Q: What are the two sequences?

A: The target is a protein of unknown function, DUF3310, possibly just one domain of it: MESTETKTDEICHPPHYCFGKNEPVKVIQDWKLSFCLGNVLKYIARAGRKEGNSKLQDLLKAKQYIEFEIEGLENENNHA

The starting design is a 91-residue helical minibinder: SKIESIRKIRKSLISIIIELAENPNNLEEISDKLEELMFETVKQYLKMKKEDDDDEEDEELIERLDDLMQFMLQLSNYISNLEEKIKKEQQ

Predicted starting complex, target first:
């Protein structure tokens, strides 16, 4: 669970202060994650932290995107 | 039908963008719609890649779909950041 206190204006404000180390969106861009792996990171980072979505729901979404990534890799090997 | 599938995805995405522009107070609902669209889109993408038999037109369609997916991911992250910012300001 991420601590929610203490940041003024609260989403890595100012942006320079958070050089991409703490934000899932920055990690996705910095690491050049694929569509599926970007979604995996998004849901893992969110798991248990969004009202209306249980931790289990977000983990299942992350799992599904891992499976999609694997399926895509298997398709590429089959066309080689 | 592959072209029609991409057109339907584009229409849905455009509708979400318009909704975001007209009703920015509905961010959670808009985010949920986009997440559902992304989930369905990757399934179509994988289906098209599996059926791709070296047809050059199919390669172009797959590339167009991949571009849409990359845009959707960026938009989804943008909306998530807006949700968090607004939520913190309301706390």
């Amino acid at each position: 669970m991420e601590s929610t206190e203490t940041k003024t204006d609260e989403i890595c404000h100012p942006p320079h202060y958070c050089f991409g180390k703490n934000e899932p969106v920055k990690v996705i861009q910095d690491w050049k994650l694929s569509f599926c792996l970007g979604n995996v990171l998004k849901y893992i980072a969110r798991a248990g932290r969004k009202e209306g979505n249980s931790k289990l729901q977000d983990l299942l979404k992350a799992k599904q995107y891992i499976e999609f990534e694997i399926e895509g890799l298997e398709n590429e090997n089959n066309h080689a | 039908s592959k072209i029609e599938s991409i057109r339907k995805i584009r229409k849905s995405l455009i509708s979400i963008i318009i909704e975001l522009a007209e009703n920015p107070n509905n961010l959670e609902e808009i985010s949920d719609k986009l997440e559902e669209l992304m989930f369905e889109t990757v399934k179509q993408y994988l289906k098209m890649k599996k059926e791709d038999d070296d047809d050059e037109e199919d390669e172009e369609l797959i590339e167009r779909l991949d571009d849409l997916m990359q845009f959707m991911l960026q938009l989804s992250n943008y909306i998530s950041n807006l949700e968090e910012k607004i939520k913190k300001e309301q706390q």

Q: Where do they meet?

A: The binder's second and third helices lie against a mostly helical face of the target. Binder Met38, Val42, Met69 and Leu73 gather around target Phe35, while binder Phe39, Val42, Lys43 and Leu46 cover target Phe68. Binder Glu35 forms salt bridges with target Lys42, Arg46 and Lys61 and hydrogen-bonds to target Tyr43. All structures and outcomes here are predictions, untested by experiment.

Q: Each trial changes the best binder so far, the parent. What happens with Glu35Arg and Met38Pro, in the second helix?

A: Predicted affinity falls steeply, and no reliable bound arrangement emerges. Arginine would put a positive charge among the basic target residues that glutamate paired with. Proline tends to break helices, and it replaces a methionine resting on target Phe35. Either could be responsible.

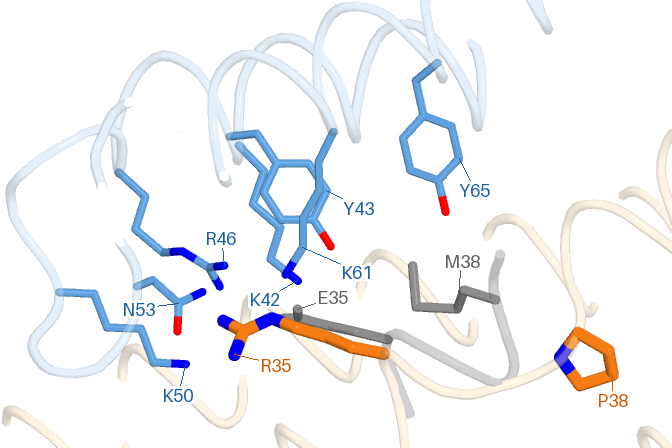
Glu35Arg and Met38Pro laid onto the parent's pose near target Lys42, Tyr43, Arg46 and Lys61, with old side chains gray, new ones orange and target residues blue. These views use one predicted model apiece and draw its polar contacts as dashes; the text counts only contacts that most of the models share.

Q: What about Lys88Met, near the end of the third helix?

A: The ranking stays about the same. Neither side chain makes lasting contact with the target, so the starting design remains the parent.

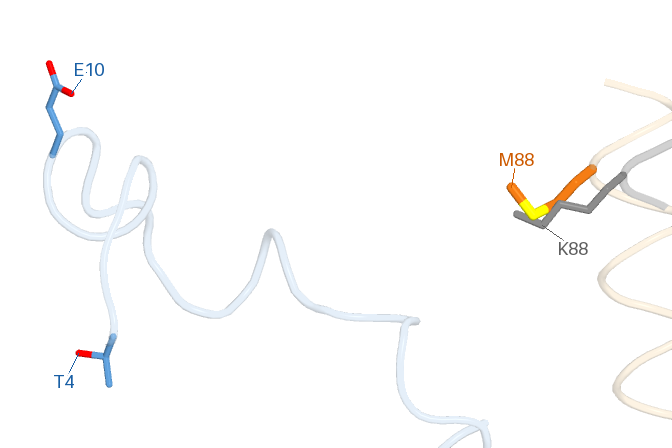
Lys88Met, with target Thr4 and Glu10.

Q: And Asn77Ile, in the middle of that helix?

A: Computed binding holds roughly level. Isoleucine leans on target Val25 just as asparagine does, and its greater hydrophobicity brings no new partner. The change is not kept.

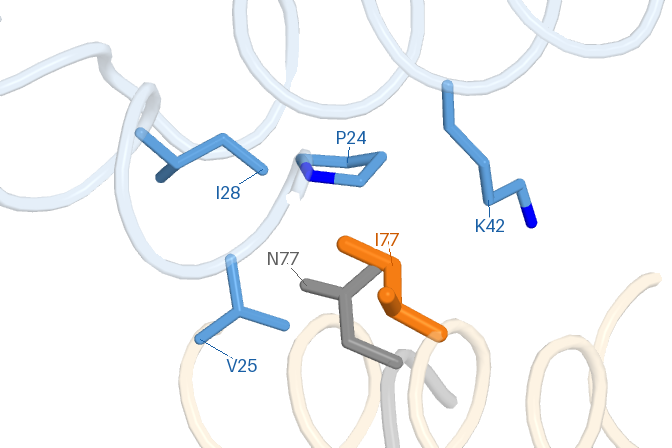
Asn77Ile, with target Pro24, Val25, Ile28 and Lys42.

Q: What does Gln74Phe do, one turn earlier?

A: This design is predicted to bind better and becomes the parent. Glutamine has no consistent partner, whereas the phenylalanine ring settles against target Val25. Binder Leu73 also picks up target Ile28 and Asn39. The gain probably comes from extending the hydrophobic packing outward from target Phe35.

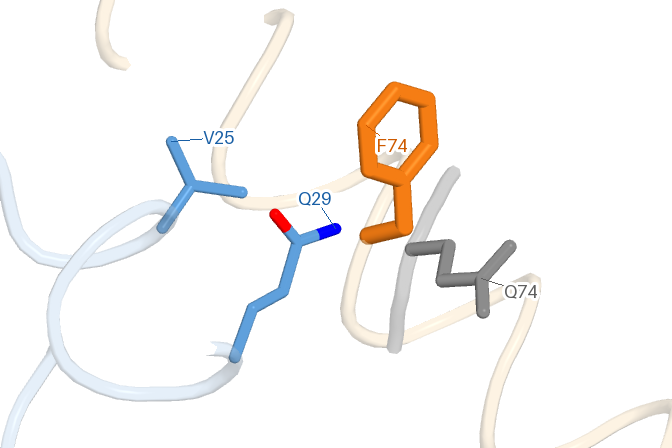
Gln74Phe, with target Val25 and Gln29.

Q: How do Glu28Gly, in the second helix, and Asn77Asp fare together?

A: They are expected to hurt, and are dropped. Glycine gives up glutamate's faint contact with the target loop at Lys50 to Gly52, and it favors helices poorly. Aspartate still touches target Val25 but brings a negative charge near target Glu23. Binder Ser31 gains a hydrogen bond to target Lys50, yet binder Phe74 loses target Val25. Charge repulsion and a looser helix are both plausible causes.

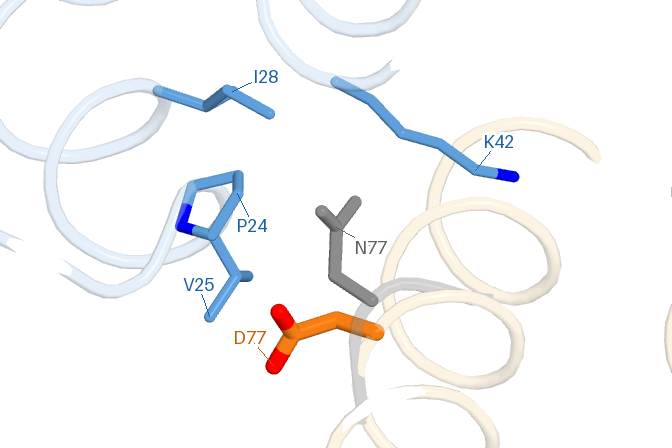
Asn77Asp, with target Pro24, Val25, Ile28 and Lys42.

Q: What comes of Leu73Ser, in the third helix?

A: Computed binding goes down, so leucine stays. It fits against target Ile28, Phe35, Gly38 and Asn39, while the small, polar serine only grazes Phe35 and Asn39. Binder Phe74 also slips off target Val25, and binder Phe39 loses a backbone hydrogen bond with target Tyr65. Leucine's bulk seems to steady its surroundings.

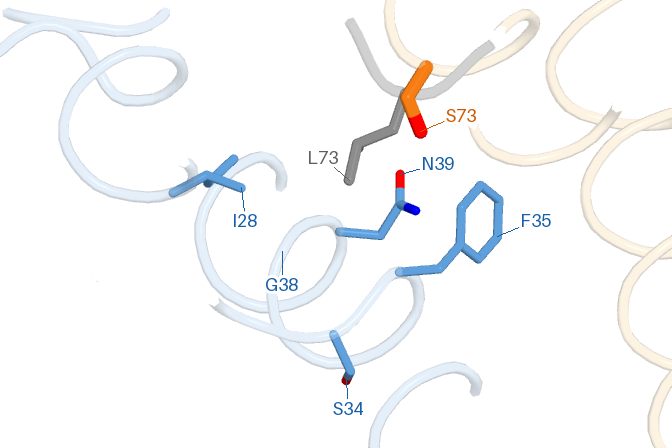
Leu73Ser, with target Ile28, Phe35, Gly38 and Asn39.

Q: And Val42Gln in the second helix, paired with Asn77His?

A: The pair ranks lower and is discarded. Glutamine keeps valine's partners, target Phe35 and Phe68, and adds Cys36 and Tyr65. Histidine trades target Val25 for Ile28, Lys42 and a hydrogen bond to the Gly38 backbone. The extra contacts do not explain the decline. Burying a polar amide among aromatic rings may be costly, though neither change is tested alone.

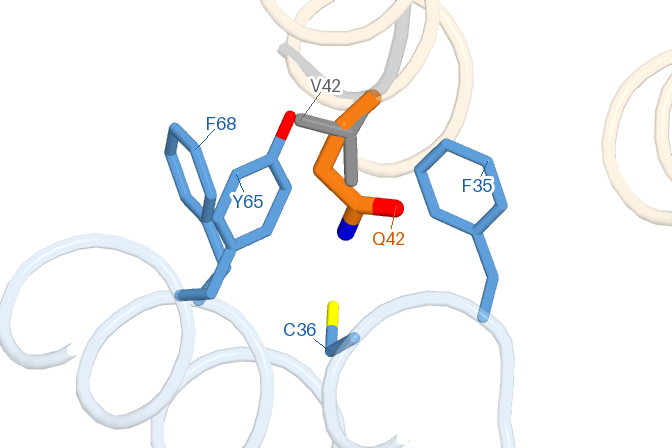
Val42Gln, with target Phe35, Cys36, Tyr65 and Phe68.

Q: What about Glu84Tyr, late in the third helix?

A: Predicted affinity hardly moves. A salt bridge with target Arg49 gives way to packing against target Cys18 and Phe19, apparently an even exchange. The parent stands.

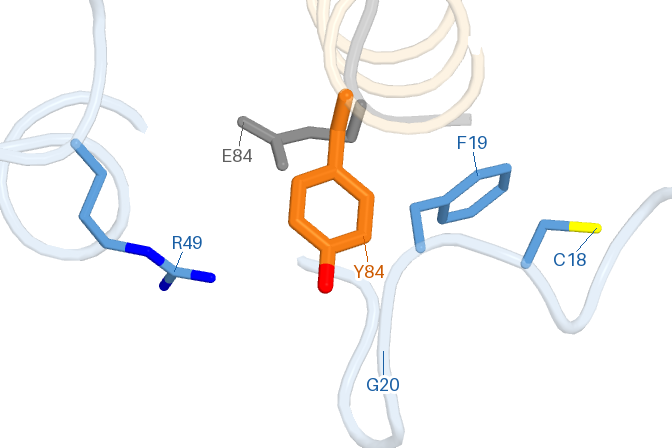
Glu84Tyr, with target Cys18, Phe19 and Arg49.

Q: What happens when Met69Val accompanies Leu73Ser in that helix?

A: The design ranks far lower, with no dependable placement on the target, and is set aside. Both original side chains press on target Phe35, and both replacements are shorter. Serine alone has a milder effect, which suggests that valine compounds the loss around that ring.

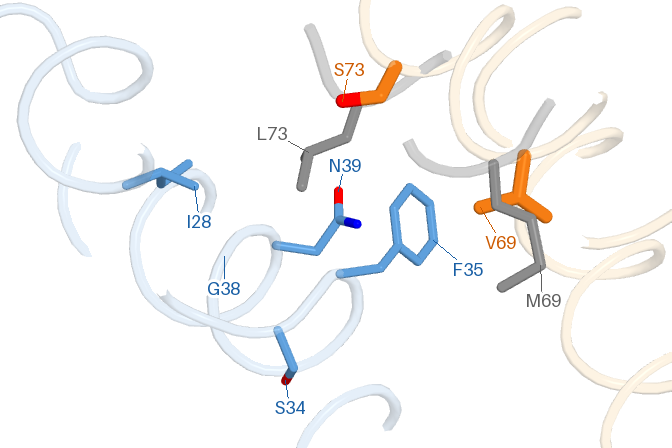
Leu73Ser and Met69Val, with target Ile28, Phe35, Gly38 and Asn39.

Q: How about Leu46Val in the second helix and Asn81Tyr in the third?

A: Predicted affinity falls sharply, and neither is kept. Leucine spans target Phe68 and Glu71, but the shorter valine reaches only Glu71. Asparagine merely brushes target Glu23 and Val25, whereas tyrosine lies against target His16, Tyr17 and Phe19. Uncovering Phe68 may be the cost, or the bulky tyrosine may disturb the fit.

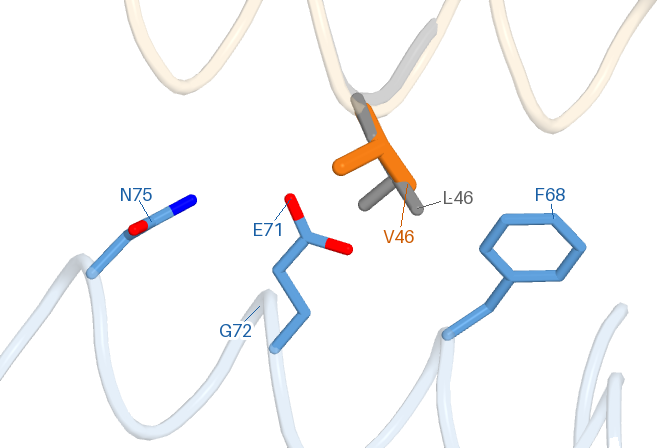
Leu46Val, with target Phe68, Glu71, Gly72 and Asn75.

Q: What do Glu28Asn and, in the third helix, Gln70Met do?

A: Together they are expected to help, and both enter the parent. Methionine packs against target Phe35, which glutamine only skims. Asparagine, like glutamate, touches the target loop lightly, but removes a negative charge near target Glu51. Binder Ser31 and Glu35 now engage target Lys50, and binder Phe74 reaches target Ile28. Fuller burial of Phe35 is a reasonable explanation, though the credit cannot be divided.

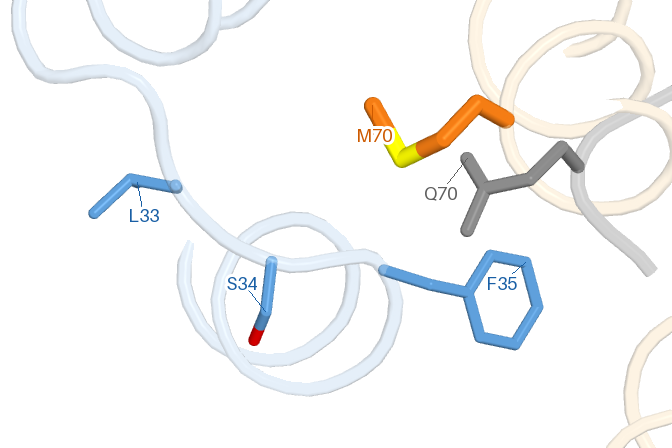
Gln70Met, with target Leu33, Ser34 and Phe35.

Q: And Lys49Gln in the second helix, with Ser80Phe in the third?

A: Predicted affinity rises, and this becomes the parent. Glutamine exchanges lysine's salt bridge with target Glu76 for a hydrogen bond and packing with target Asn75. Where serine has no regular partner, phenylalanine lies against target Arg46, Arg49 and Lys50, whose long side chains can cradle a ring. Binder Leu46 gains a backbone hydrogen bond with target Asn75 and binder Asn77 reaches target Lys42, although binder Glu35 lets go of target Lys50. Either change, or both, could account for the gain.

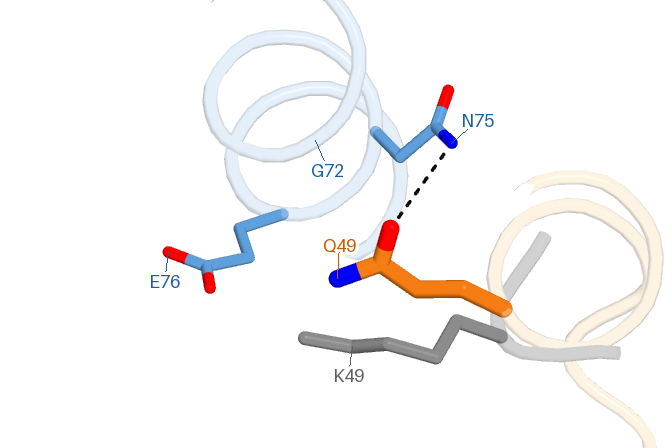
Lys49Gln, with target Gly72, Asn75 and Glu76.

Q: What follows from Asn28Lys and Met69Arg?

A: The variant is predicted to bind much worse and is dropped. In this parent, binder Asn28 hydrogen-bonds to target Lys50 and the Glu51 backbone; lysine meets target Gly52 and Asn53 instead. Arginine still touches target Phe35 but puts a charge in a hydrophobic cluster. Salt bridges from binder Asp32 to target Lys50 and from binder Glu35 to target Lys42 disappear. Added positive charge probably suits neither spot.

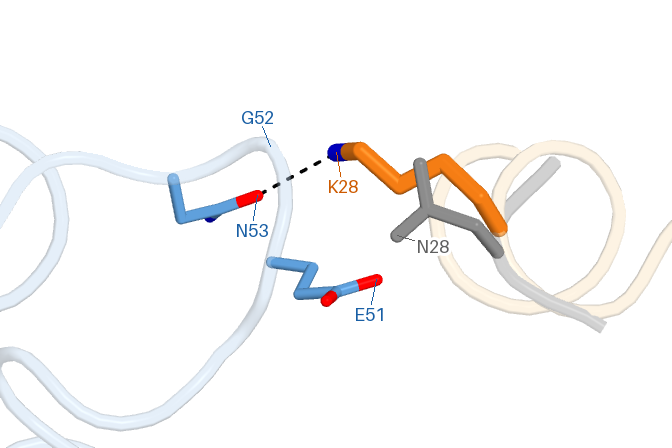
Asn28Lys, with the old binder laid onto the new pose beside target Glu51, Gly52 and Asn53.

Q: What about Ser15Ala in the first helix and Ser31Asp in the second?

A: Computed binding is essentially unchanged, so the parent stays. Position 15 makes no stable target contact either way. Aspartate replaces serine's hydrogen bond to target Lys50 with salt bridges to target Arg46 and Lys50. Binder Glu35 also gains that lysine, but binder Asn28 and Glu83 lose their bonds to it, so the interactions seem merely redistributed.

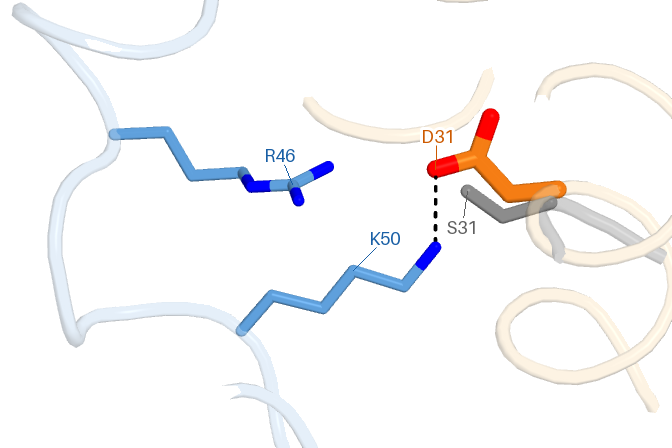
Ser31Asp, with target Arg46 and Lys50.

Q: And Glu51Leu, at the end of the second helix?

A: It ranks about level and is not adopted. Neither side chain engages the target, and a new backbone hydrogen bond between binder Asn28 and target Lys50 makes no evident difference.

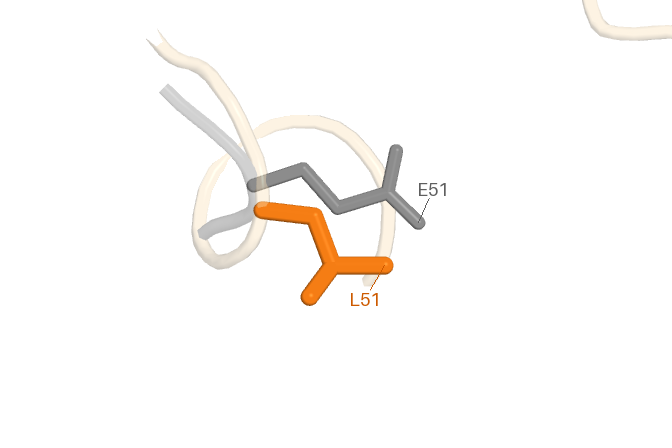
Glu51Leu, with no target residue close enough to draw.

Q: How does Ser31Asp do alongside Lys50Arg, also in the binder's second helix?

A: Predicted affinity stays much the same, as does the parent. Aspartate again bridges target Arg46 and Lys50, with similar reshuffling nearby. Arginine preserves the binder lysine's contacts with target Asn75 and His79 and adds a salt bridge to target Glu71. Such pairs may earn little because they compete with water.

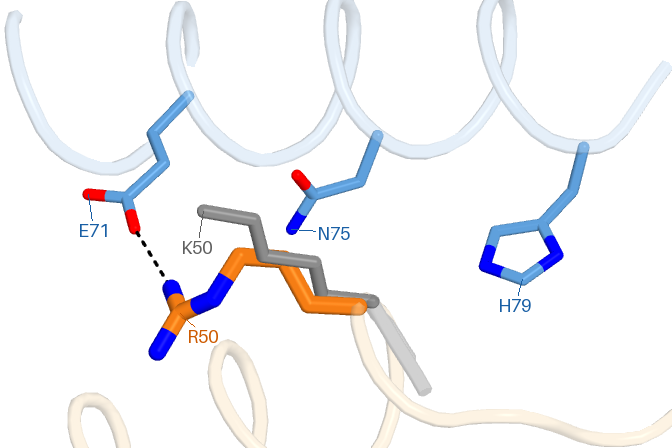
Lys50Arg, with target Glu71, Asn75 and His79.

Q: What about Lys43Arg in the second helix and Asp52Ala in the following loop?

A: The pair is predicted to bind about as well as the parent and is not kept. Arginine rests on target Phe68 as lysine does, presumably through its similar hydrocarbon stem. Alanine swaps aspartate's packing on target His79 for a backbone hydrogen bond with it.

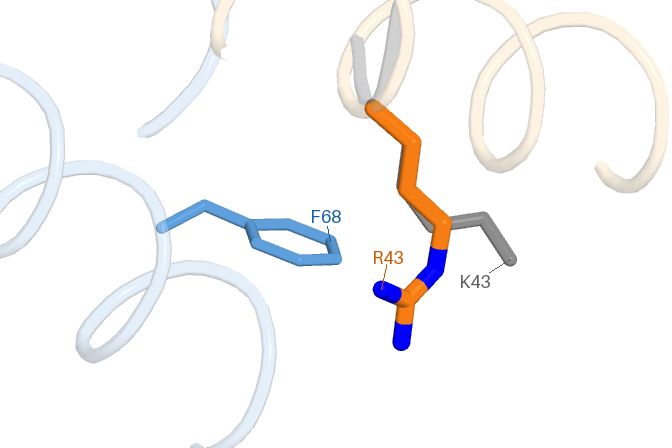
Lys43Arg, with target Phe68.

Q: Which design is best overall?

A: The one carrying Glu28Asn, Lys49Gln, Gln70Met, Gln74Phe and Ser80Phe. It ranks far higher than the start, and its interface is confidently predicted: SKIESIRKIRKSLISIIIELAENPNNLNEISDKLEELMFETVKQYLKMQKEDDDDEEDEELIERLDDLMMFMLFLSNYIFNLEEKIKKEQQ

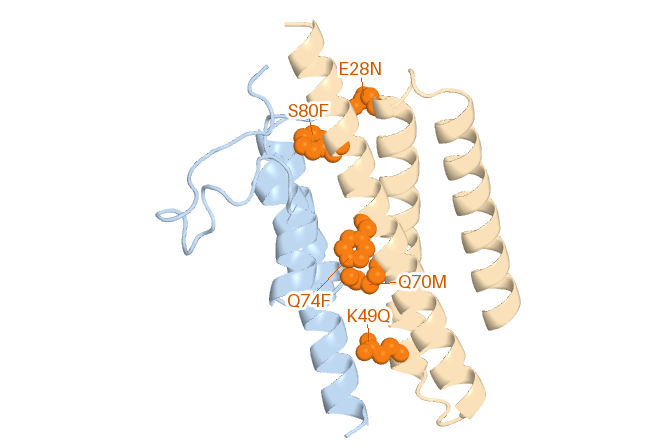
The final complex, with the target pale blue, the binder pale orange and side chains that differ from the start as orange spheres.

Q: What does this target want from a binder?

A: The predictions favor hydrophobic cover for its two phenylalanines. Binder Met38, Val42, Met69, Met70 and Leu73 surround target Phe35, and binder Phe39, Val42, Leu46 and the stem of Lys43 cover target Phe68. A ring at binder position 74 extends the packing to target Val25 and Ile28. The best-supported choices are Leu73 and Phe74, each tested by a single change.

At the target's basic patch, the favored design has an acid at binder position 35, supported by Asp32 and Glu83, with a neutral polar residue at 28 and an aromatic one at 80. A glutamine at binder position 49 suits target Asn75. Much of this rests on paired changes and is less certain.

The predictions argue against shrinking binder residues 46, 69 or 73, putting polar or charged groups into the hydrophobic cluster, placing proline in the second helix, and aiming positive charge at the basic patch. Extra salt bridges at the rim and changes away from the interface are expected to offer little.